# Editing a nanobody against the phosphatase KdsC

The target is the bacterial 3-deoxy-D-manno-octulosonate 8-phosphate phosphatase KdsC: MEDKSYKEYLEHISTFILDVDGVLTDGTVTIMTNGDMLRRMNIKDGYALKIAKDAGYNICIISGGNNLGVQKRLEGLGITDIYLGAHHKIDQFEIYLNEKSIKPENVLYMGDDIPDIPVMKLVGLPTCPQDAAIEVKGISKYVSHKLGGKGAVRDVIEQVMKVQDKWNGNFDAKYD

The starting binder is a 112-residue nanobody: EVQLVESGGGLVQAGGSLRLSCVASGIGSSLYLTAWYRQPPGNERDWVATIGRRYINYADSVKGRFTVSRDNAKNTLYLQMNSLEPEDTATYYCWDFLRKIWGQGTLVTVSS

Predicted complex (target, then binder):
């Protein structure tokens, strides 16, 4: 596959759609004696999400899991399109795209496991972390060198934004 | 194995209407996210419209004139084309996003 075709895909991305567990997290939970299931999220991924949102990219979270702490963390980054407890991710994917009039070809999706595959087959740029399931890697146009919850999300956001000349390209004007 | 077969193309005068069909055949041939594309003579395929179970979108050039729909019970995708113009002349193809397959195409010729 030519580097030119991958860069062309990056040029057309307007929208990031991300799973939580195994993508924004390392796919583990800490199970507390009271039944709470704590997640650990990466601060560097958070920076990239904030910068992308501020630059006008659409950011959508679709997860089968349902955790208030994850929701509050993402809201603190300015992300409002958060769909937790999504049992059929493809339905929520279509609803979100329809509401925003987004073409599937302009979507970068990062998933890590079998439930992500139906959506990943529909988007222009399917991606995954290095530790994603083999089946997911097989349909990804890009496999990050970073692990889930360890910078994989920032890796792809940074690449898109650099190709589009929007990654920290104007330090003296955009953050006042 | 799933195959897509378009039909309903033909010759029509400008201002006329046609309805195209795309039938998905084969066991397990449920349609999900599908699209119509068209290829004018000597040109590349252009996107026309996309429809899913909860999604519908149109190219600017056909909005208000074309309507995409489908009958899930028959696994059939439709394109109703009204107010046809000579520039709508093309071979029309259906595309299945999930299976990454094209139909064979159906020719629409719009005469002035």
């Amino acid at each position: 596959m030519e580097d030119k075709s991958y860069k062309e895909y990056l040029e057309h991305i307007s929208t990031f759609i991300l799973d939580v567990d195994g993508v924004l997290t390392d796919g583990t939970v800490t199970i507390m004696t009271n039944g709470d299931m704590l997640r650990r999220m990466n601060i560097k991924d958070g920076y990239a999400l904030k910068i992308a949102k501020d630059a006008g990219y659409n950011i959508c979270i679709i997860s089968g899991g349902n955790n208030l702490g994850v929701q509050k963390r993402l809201e603190g980054l300015g992300i409002t399109d958060i769909y937790l407890g999504a049992h059929h991710k493809i339905d929520q994917f279509e609803i979100y795209l329809n509401e925003k009039s987004i073409k599937p070809e302009n979507v970068l999706y990062m998933g890590d496991d079998i439930p992500d595959i139906p959506v990943m087959k529909l988007v222009g740029l399917p991606t995954c972390p290095q530790d994603a399931a083999i089946e997911v890697k097989g349909i990804s146009k890009y496999v990050s060198h970073k692990l889930g919850g360890k910078g994989a999300v920032r890796d792809v956001i940074e690449q898109v934004m650099k190709v589009q000349d929007k990654w920290n390209g104007n330090f003296d004007a955009k953050y006042d | 194995e799933v195959q897509l077969v378009e039909s309903g193309g033909g010759l029509v005068q400008a201002g006329g209407s046609l309805r195209l069909s795309c039938v998905a055949s084969g066991i397990g041939s449920s349609l999900y996210l599908t699209a119509w594309y068209r290829q004018p003579p000597g040109n590349e395929r252009d996107w026309v419209a996309t429809i899913g179970r909860r999604y519908i979108n149109y190219a600017d050039s056909v909005k208000g004139r074309f309507t995409v729909s489908r009958d899930n019970a028959k696994n059939t995708l439709y394109l109703q084309m009204n107010s046809l113009e000579p520039e709508d002349t093309a071979t029309y193809y259906c595309w299945d996003f999930l299976r990454k397959i094209w139909g064979q195409g159906t020719l629409v010729t719009v005469s002035s």

The site on KdsC includes a helix carrying Asp91, Glu94, Ile95, Leu97 and Asn98, the following loop from Ser101 to Glu105, and a second helical patch at Lys121 and Leu122. All structures and binding outcomes here are computed predictions, not measurements.

Each round edits the current lead, the best design so far. Numbering is sequential along each chain and follows no antibody scheme.

Round 1. Consider leucine 33 to valine in CDR1 with tyrosine 55 to phenylalanine in CDR2. Does the pair raise, lower or preserve binding? Result: It sharply lowers predicted binding. In the starting binder, Leu33 rests against target Pro104 and Leu122, while Tyr55 lies along the helix and hydrogen-bonds to the backbone of target Ile102. The variant cannot be placed reliably. The shorter side chain or the missing hydroxyl could be responsible, and neither edit is kept.

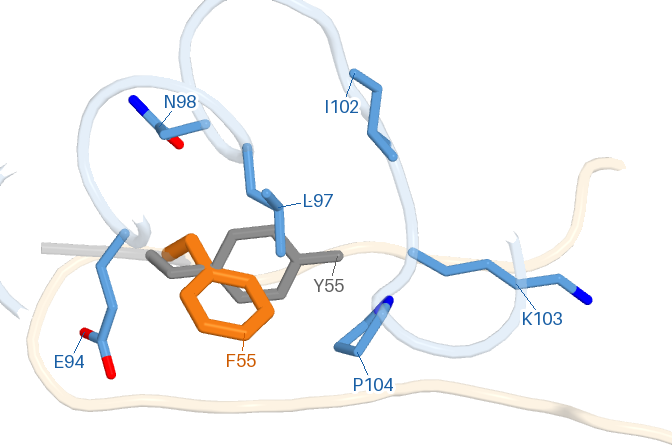
Tyrosine 55 to phenylalanine, with the old side chain gray, the new one orange, and target residues including Leu97, Asn98 and Ile102 blue. Each close-up shows one of several predicted models, with close polar atoms joined by dashes; the discussion ignores those that don't recur across predictions.

Round 2. What does arginine 54 to tyrosine, in CDR2, do to affinity? Result: Predicted affinity falls, and the edit is dropped. The ring keeps arginine's backbone hydrogen bond to target Glu94 and its contact with Ile95, and adds packing against Asp91 and Glu94. These contacts do not explain the loss.

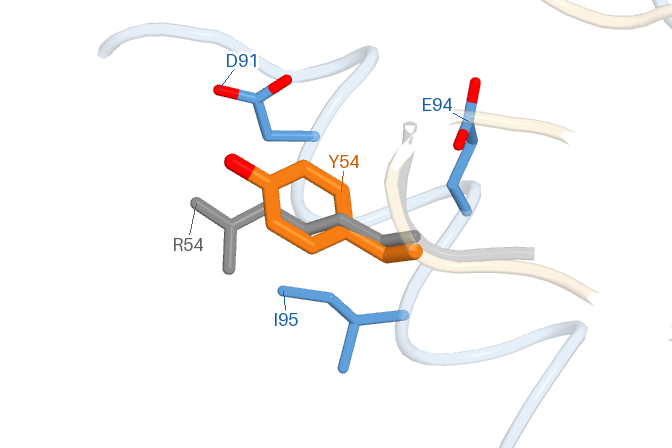
Arginine 54 to tyrosine, beside target Asp91, Glu94 and Ile95.

Round 3. If phenylalanine 97 in CDR3 becomes tyrosine, does binding suffer? Result: No, predicted binding improves, and this becomes the current lead. The ring still sits against target Pro104, and now also touches and hydrogen-bonds to Glu105. The added hydroxyl plausibly suits a spot where a nonpolar surface meets an acidic side chain.

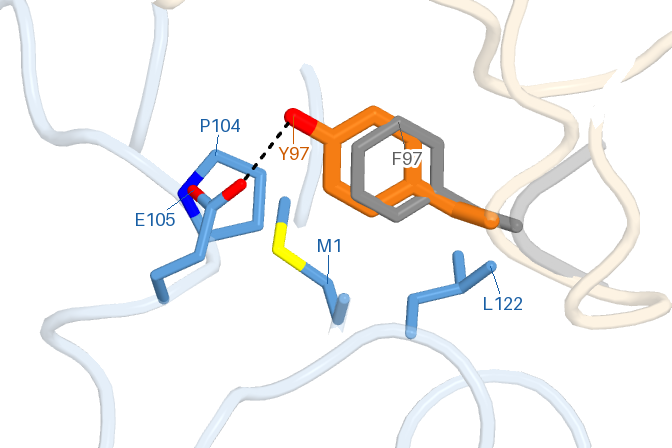
Phenylalanine 97 to tyrosine, near target Pro104, Glu105 and Leu122.

Round 4. Does changing arginine 53 to asparagine, in CDR2, cost affinity? Result: No, predicted affinity is preserved, and the current lead stands. Both residues make a backbone hydrogen bond to target Glu94, which probably depends little on the side chain.

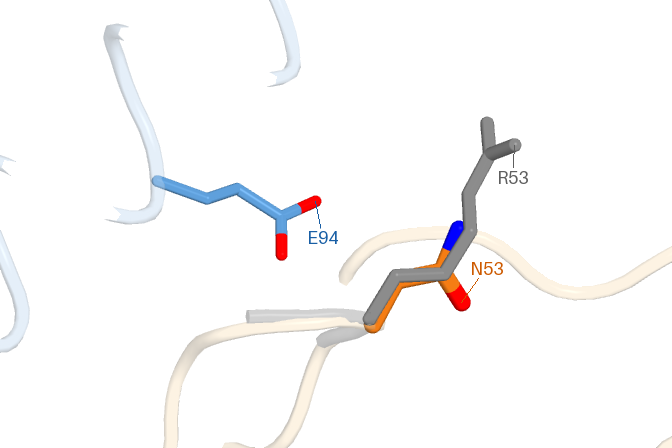
Arginine 53 to asparagine, beside target Glu94.

Round 5. Consider tyrosine 97 to tryptophan. Does it raise, lower or preserve binding? Result: It lowers modelled binding, so Tyr97 stays. The larger ring reaches target Leu122 but gives up the hydrogen bond to Glu105. Binder Tyr37 also loses its bond to that glutamate, and binder Tyr55 its packing against target Glu94, though it gains contact with Ile102. The extra bulk seems to unsettle its neighbours.

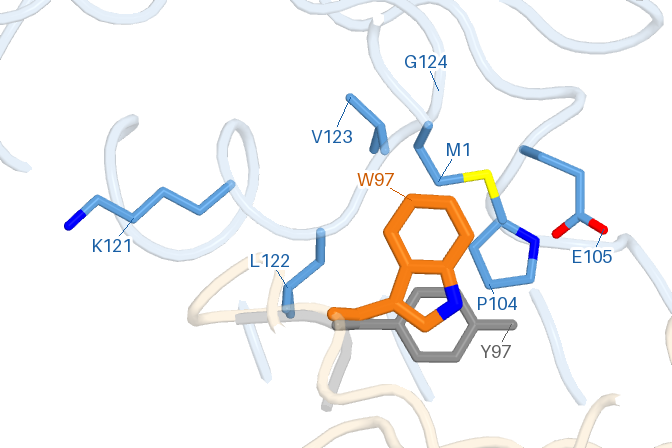
Tyrosine 97 to tryptophan, near target Pro104, Glu105 and Leu122.

Round 6. What does arginine 54 to lysine do to affinity? Result: Nothing meaningful in the prediction, and the edit is not kept. Lysine, also long and positively charged, reproduces the backbone bond to target Glu94 and the packing against Glu94 and Ile95.

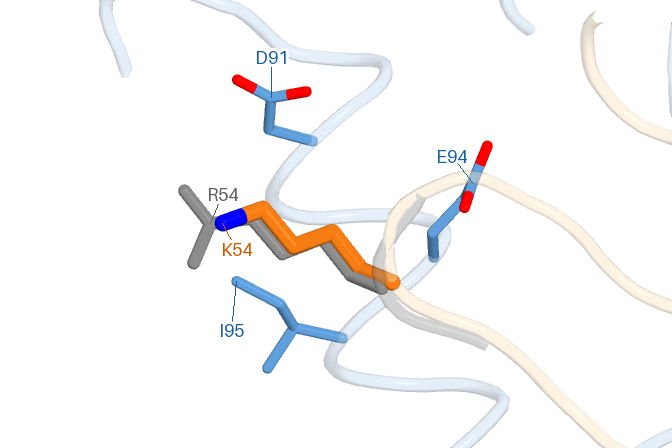
Arginine 54 to lysine, beside target Asp91, Glu94 and Ile95.

Round 7. If leucine 33 to asparagine and tyrosine 97 to glutamine are made together, does binding suffer? Result: Yes, predicted binding suffers badly, and both are discarded. In the current lead, both residues lean on target Pro104, with the leucine also touching Leu122. The variant has no dependable pose. Polar amides are probably poor partners for this nonpolar patch, though the two effects cannot be separated.

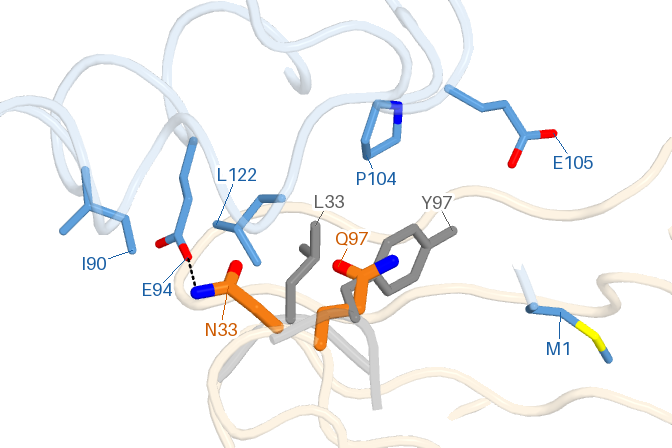
Leucine 33 to asparagine and tyrosine 97 to glutamine, near target Pro104, Glu105 and Leu122.

Round 8. Does pairing arginine 54 to tyrosine with leucine 98 to serine, in CDR3, cost affinity? Result: No, predicted affinity rises, and both edits join the current lead. Binder Tyr54 adds packing against target Asp91, while the smaller Ser98 keeps target Lys121 and lets go of Leu122. Binder Tyr97 now touches that leucine, and binder Arg53 forms a salt bridge with target Asp91. Tyr54 alone hurt in round 2, so the gain may come from Ser98, from the pairing, or from the Tyr97 background.

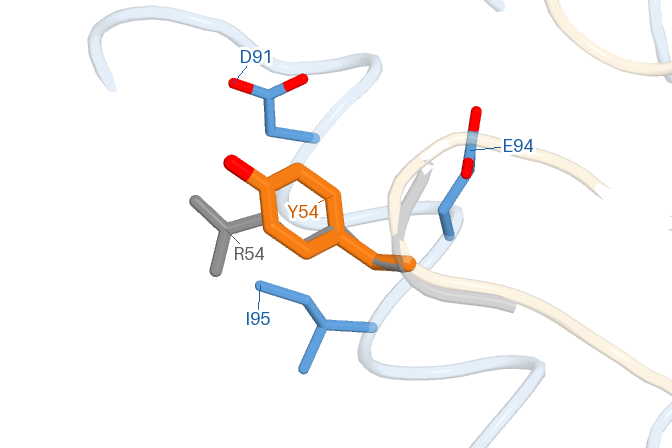
Arginine 54 to tyrosine, with target Asp91, Glu94 and Ile95.

Round 9. Consider arginine 53 to asparagine on this background. Does it raise, lower or preserve binding? Result: It preserves predicted binding, and Arg53 stays. The salt bridge to target Asp91 disappears while the backbone bond to Glu94 survives, suggesting that the charge pair contributes little.

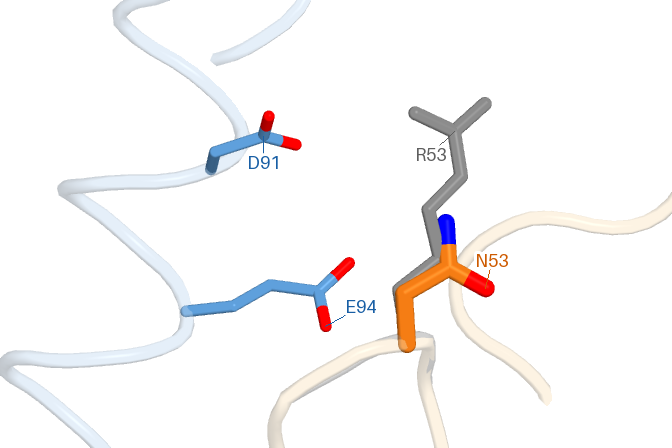
Arginine 53 to asparagine, beside target Asp91 and Glu94.

Round 10. What does tyrosine 54 to phenylalanine do to affinity? Result: Computed affinity holds steady, and the current lead is unchanged. Either ring covers target Asp91, Glu94 and Ile95 with the backbone bond intact, so the hydroxyl looks dispensable.

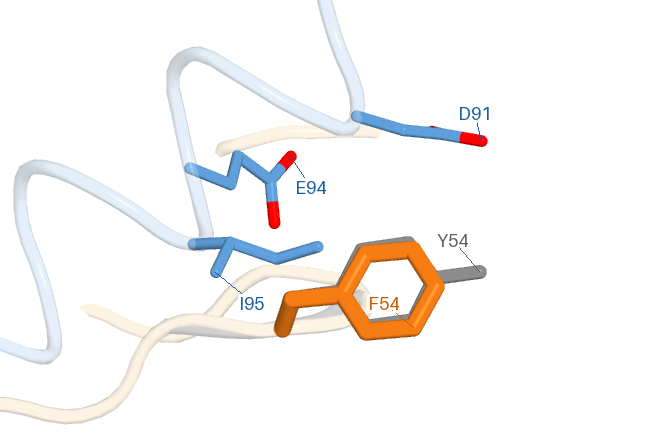
Tyrosine 54 to phenylalanine, beside target Asp91, Glu94 and Ile95.

Round 11. If tyrosine 54 to isoleucine is combined with tyrosine 55 to tryptophan, does binding suffer? Result: Yes, predicted binding drops steeply, and both tyrosines stay. Together they line the target helix from Asp91 to Asn98, whereas the variant finds no convincing placement. Branched isoleucine may fit the helix poorly, or tryptophan may be too bulky and unable to reproduce the bond to target Ile102.

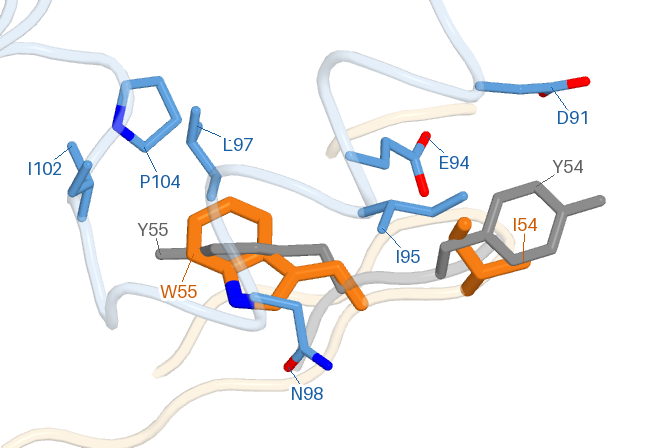
Tyrosine 54 to isoleucine and tyrosine 55 to tryptophan, near target Glu94, Ile95, Asn98 and Ile102.

Round 12. Does changing serine 29 to glycine, in CDR1, cost affinity? Result: No, it gains predicted affinity and becomes the current lead. Neither residue makes lasting contact with the target. Elsewhere, binder Leu33 picks up target Glu94, and binder Tyr97 loses target Leu122. Glycine's backbone freedom may let the loop settle differently, but the contacts offer no direct explanation.

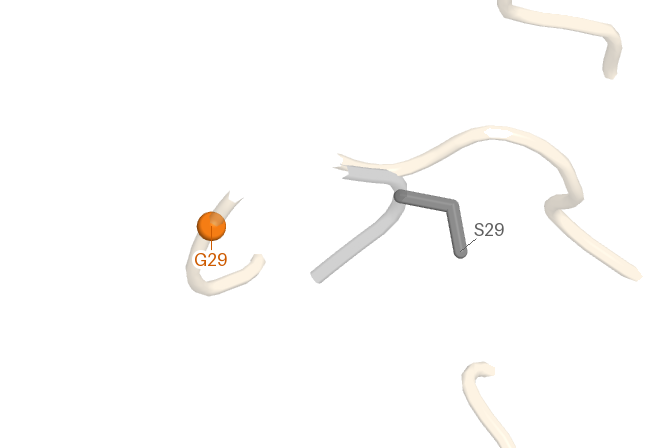
Serine 29 to glycine, with the old binder laid onto the new pose and no target residue close enough to draw.

Round 13. Consider serine 98 to proline. Does it raise, lower or preserve binding? Result: It greatly lowers predicted binding, so Ser98 stays. Serine only grazes target Lys121 and Leu122. Proline settles against the latter, but binder Leu33 loses its contact with target Glu94. Proline's rigid ring and missing backbone NH may distort CDR3.

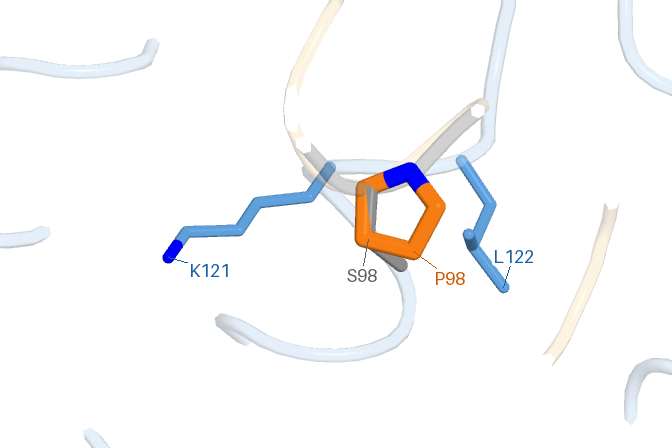
Serine 98 to proline, beside target Lys121 and Leu122.

Round 14. What does tyrosine 55 to threonine do to affinity? Result: Predicted affinity falls sharply, and the edit is dropped. No trustworthy pose emerges. Threonine is probably too short to lie across target Glu94, Leu97 and Asn98 and reach the Ile102 backbone as tyrosine does. This time the loss can be assigned to position 55 alone.

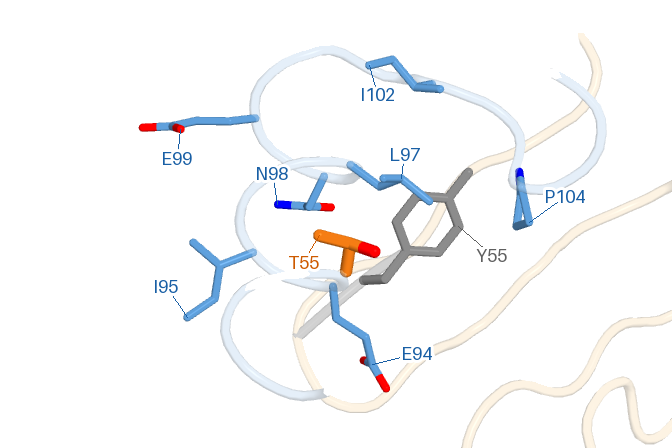
Tyrosine 55 to threonine, laid onto the earlier design's pose near target Glu94, Leu97, Asn98 and Ile102.

Round 15. If tyrosine 97 becomes glutamate, does binding suffer? Result: Yes, modelled binding suffers severely, and Tyr97 stays. In the current lead, the ring's only steady partner is target Pro104. The variant adopts a different pose, with its glutamate near the similarly charged target Asp91. Lost ring packing and charge repulsion may both contribute.

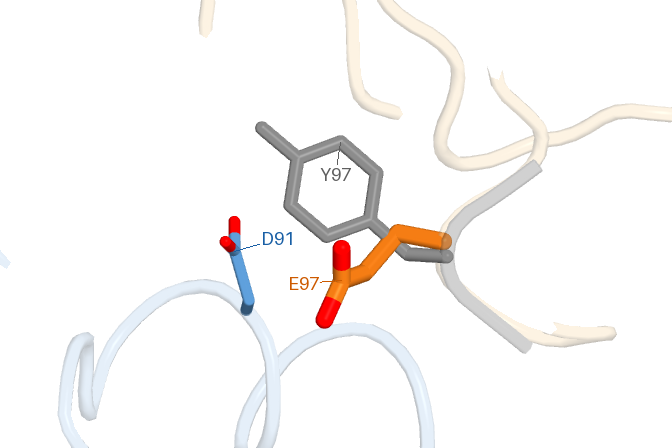
Tyrosine 97 to glutamate near target Asp91, with the old binder laid onto the new pose.

Round 16. Does tyrosine 54 to phenylalanine cost affinity now that binder Gly29 is present? Result: No, predicted affinity is preserved, and the current lead stands. Packing against target Asp91, Glu94 and Ile95 and the backbone bond to Glu94 all persist, again suggesting little role for the hydroxyl.

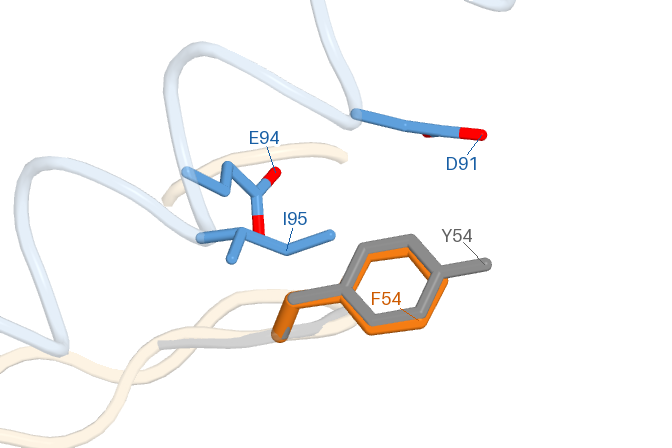
Tyrosine 54 to phenylalanine, with target Asp91, Glu94 and Ile95.

The best design overall comes from round 12 and is predicted to bind far better than the start, with a confidently modelled interface. It carries serine 29 to glycine, arginine 54 to tyrosine, phenylalanine 97 to tyrosine and leucine 98 to serine.

Its sequence is: EVQLVESGGGLVQAGGSLRLSCVASGIGGSLYLTAWYRQPPGNERDWVATIGRYYINYADSVKGRFTVSRDNAKNTLYLQMNSLEPEDTATYYCWDYSRKIWGQGTLVTVSS

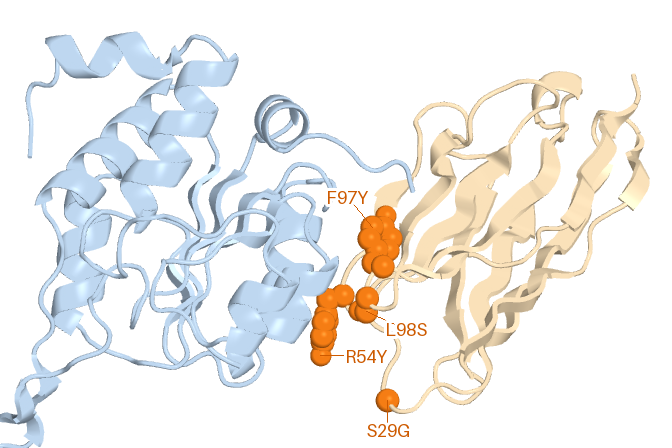
The final complex, with the target pale blue, the binder pale orange, and side chains that differ from the start as orange spheres.

Along the target helix, the predictions favor a CDR2 that combines aromatic packing with backbone hydrogen bonds, from binder positions 53 and 54 to target Glu94 and from 56 to target Asn98. They favor keeping tyrosine at 55, since every variant replacing it fares far worse. Position 53 accepts arginine or asparagine. Position 54 accepts tyrosine or phenylalanine once binder Tyr97 and Ser98 are present.

Around target Pro104 and Leu122, the predictions favor tyrosine at binder position 97 over phenylalanine, tryptophan or glutamate. Nonpolar Leu33 also looks worth keeping, though it is only edited in pairs. Glycine suits position 29, and serine works at 98 alongside Tyr54. The binder's unedited Tyr37, Trp47 and Lys100 support the interface at target Glu105, Lys103 and Lys121, respectively. The predictions argue against shrinking position 55, adding bulk or negative charge at 97, placing polar amides at both 33 and 97, and putting proline at 98.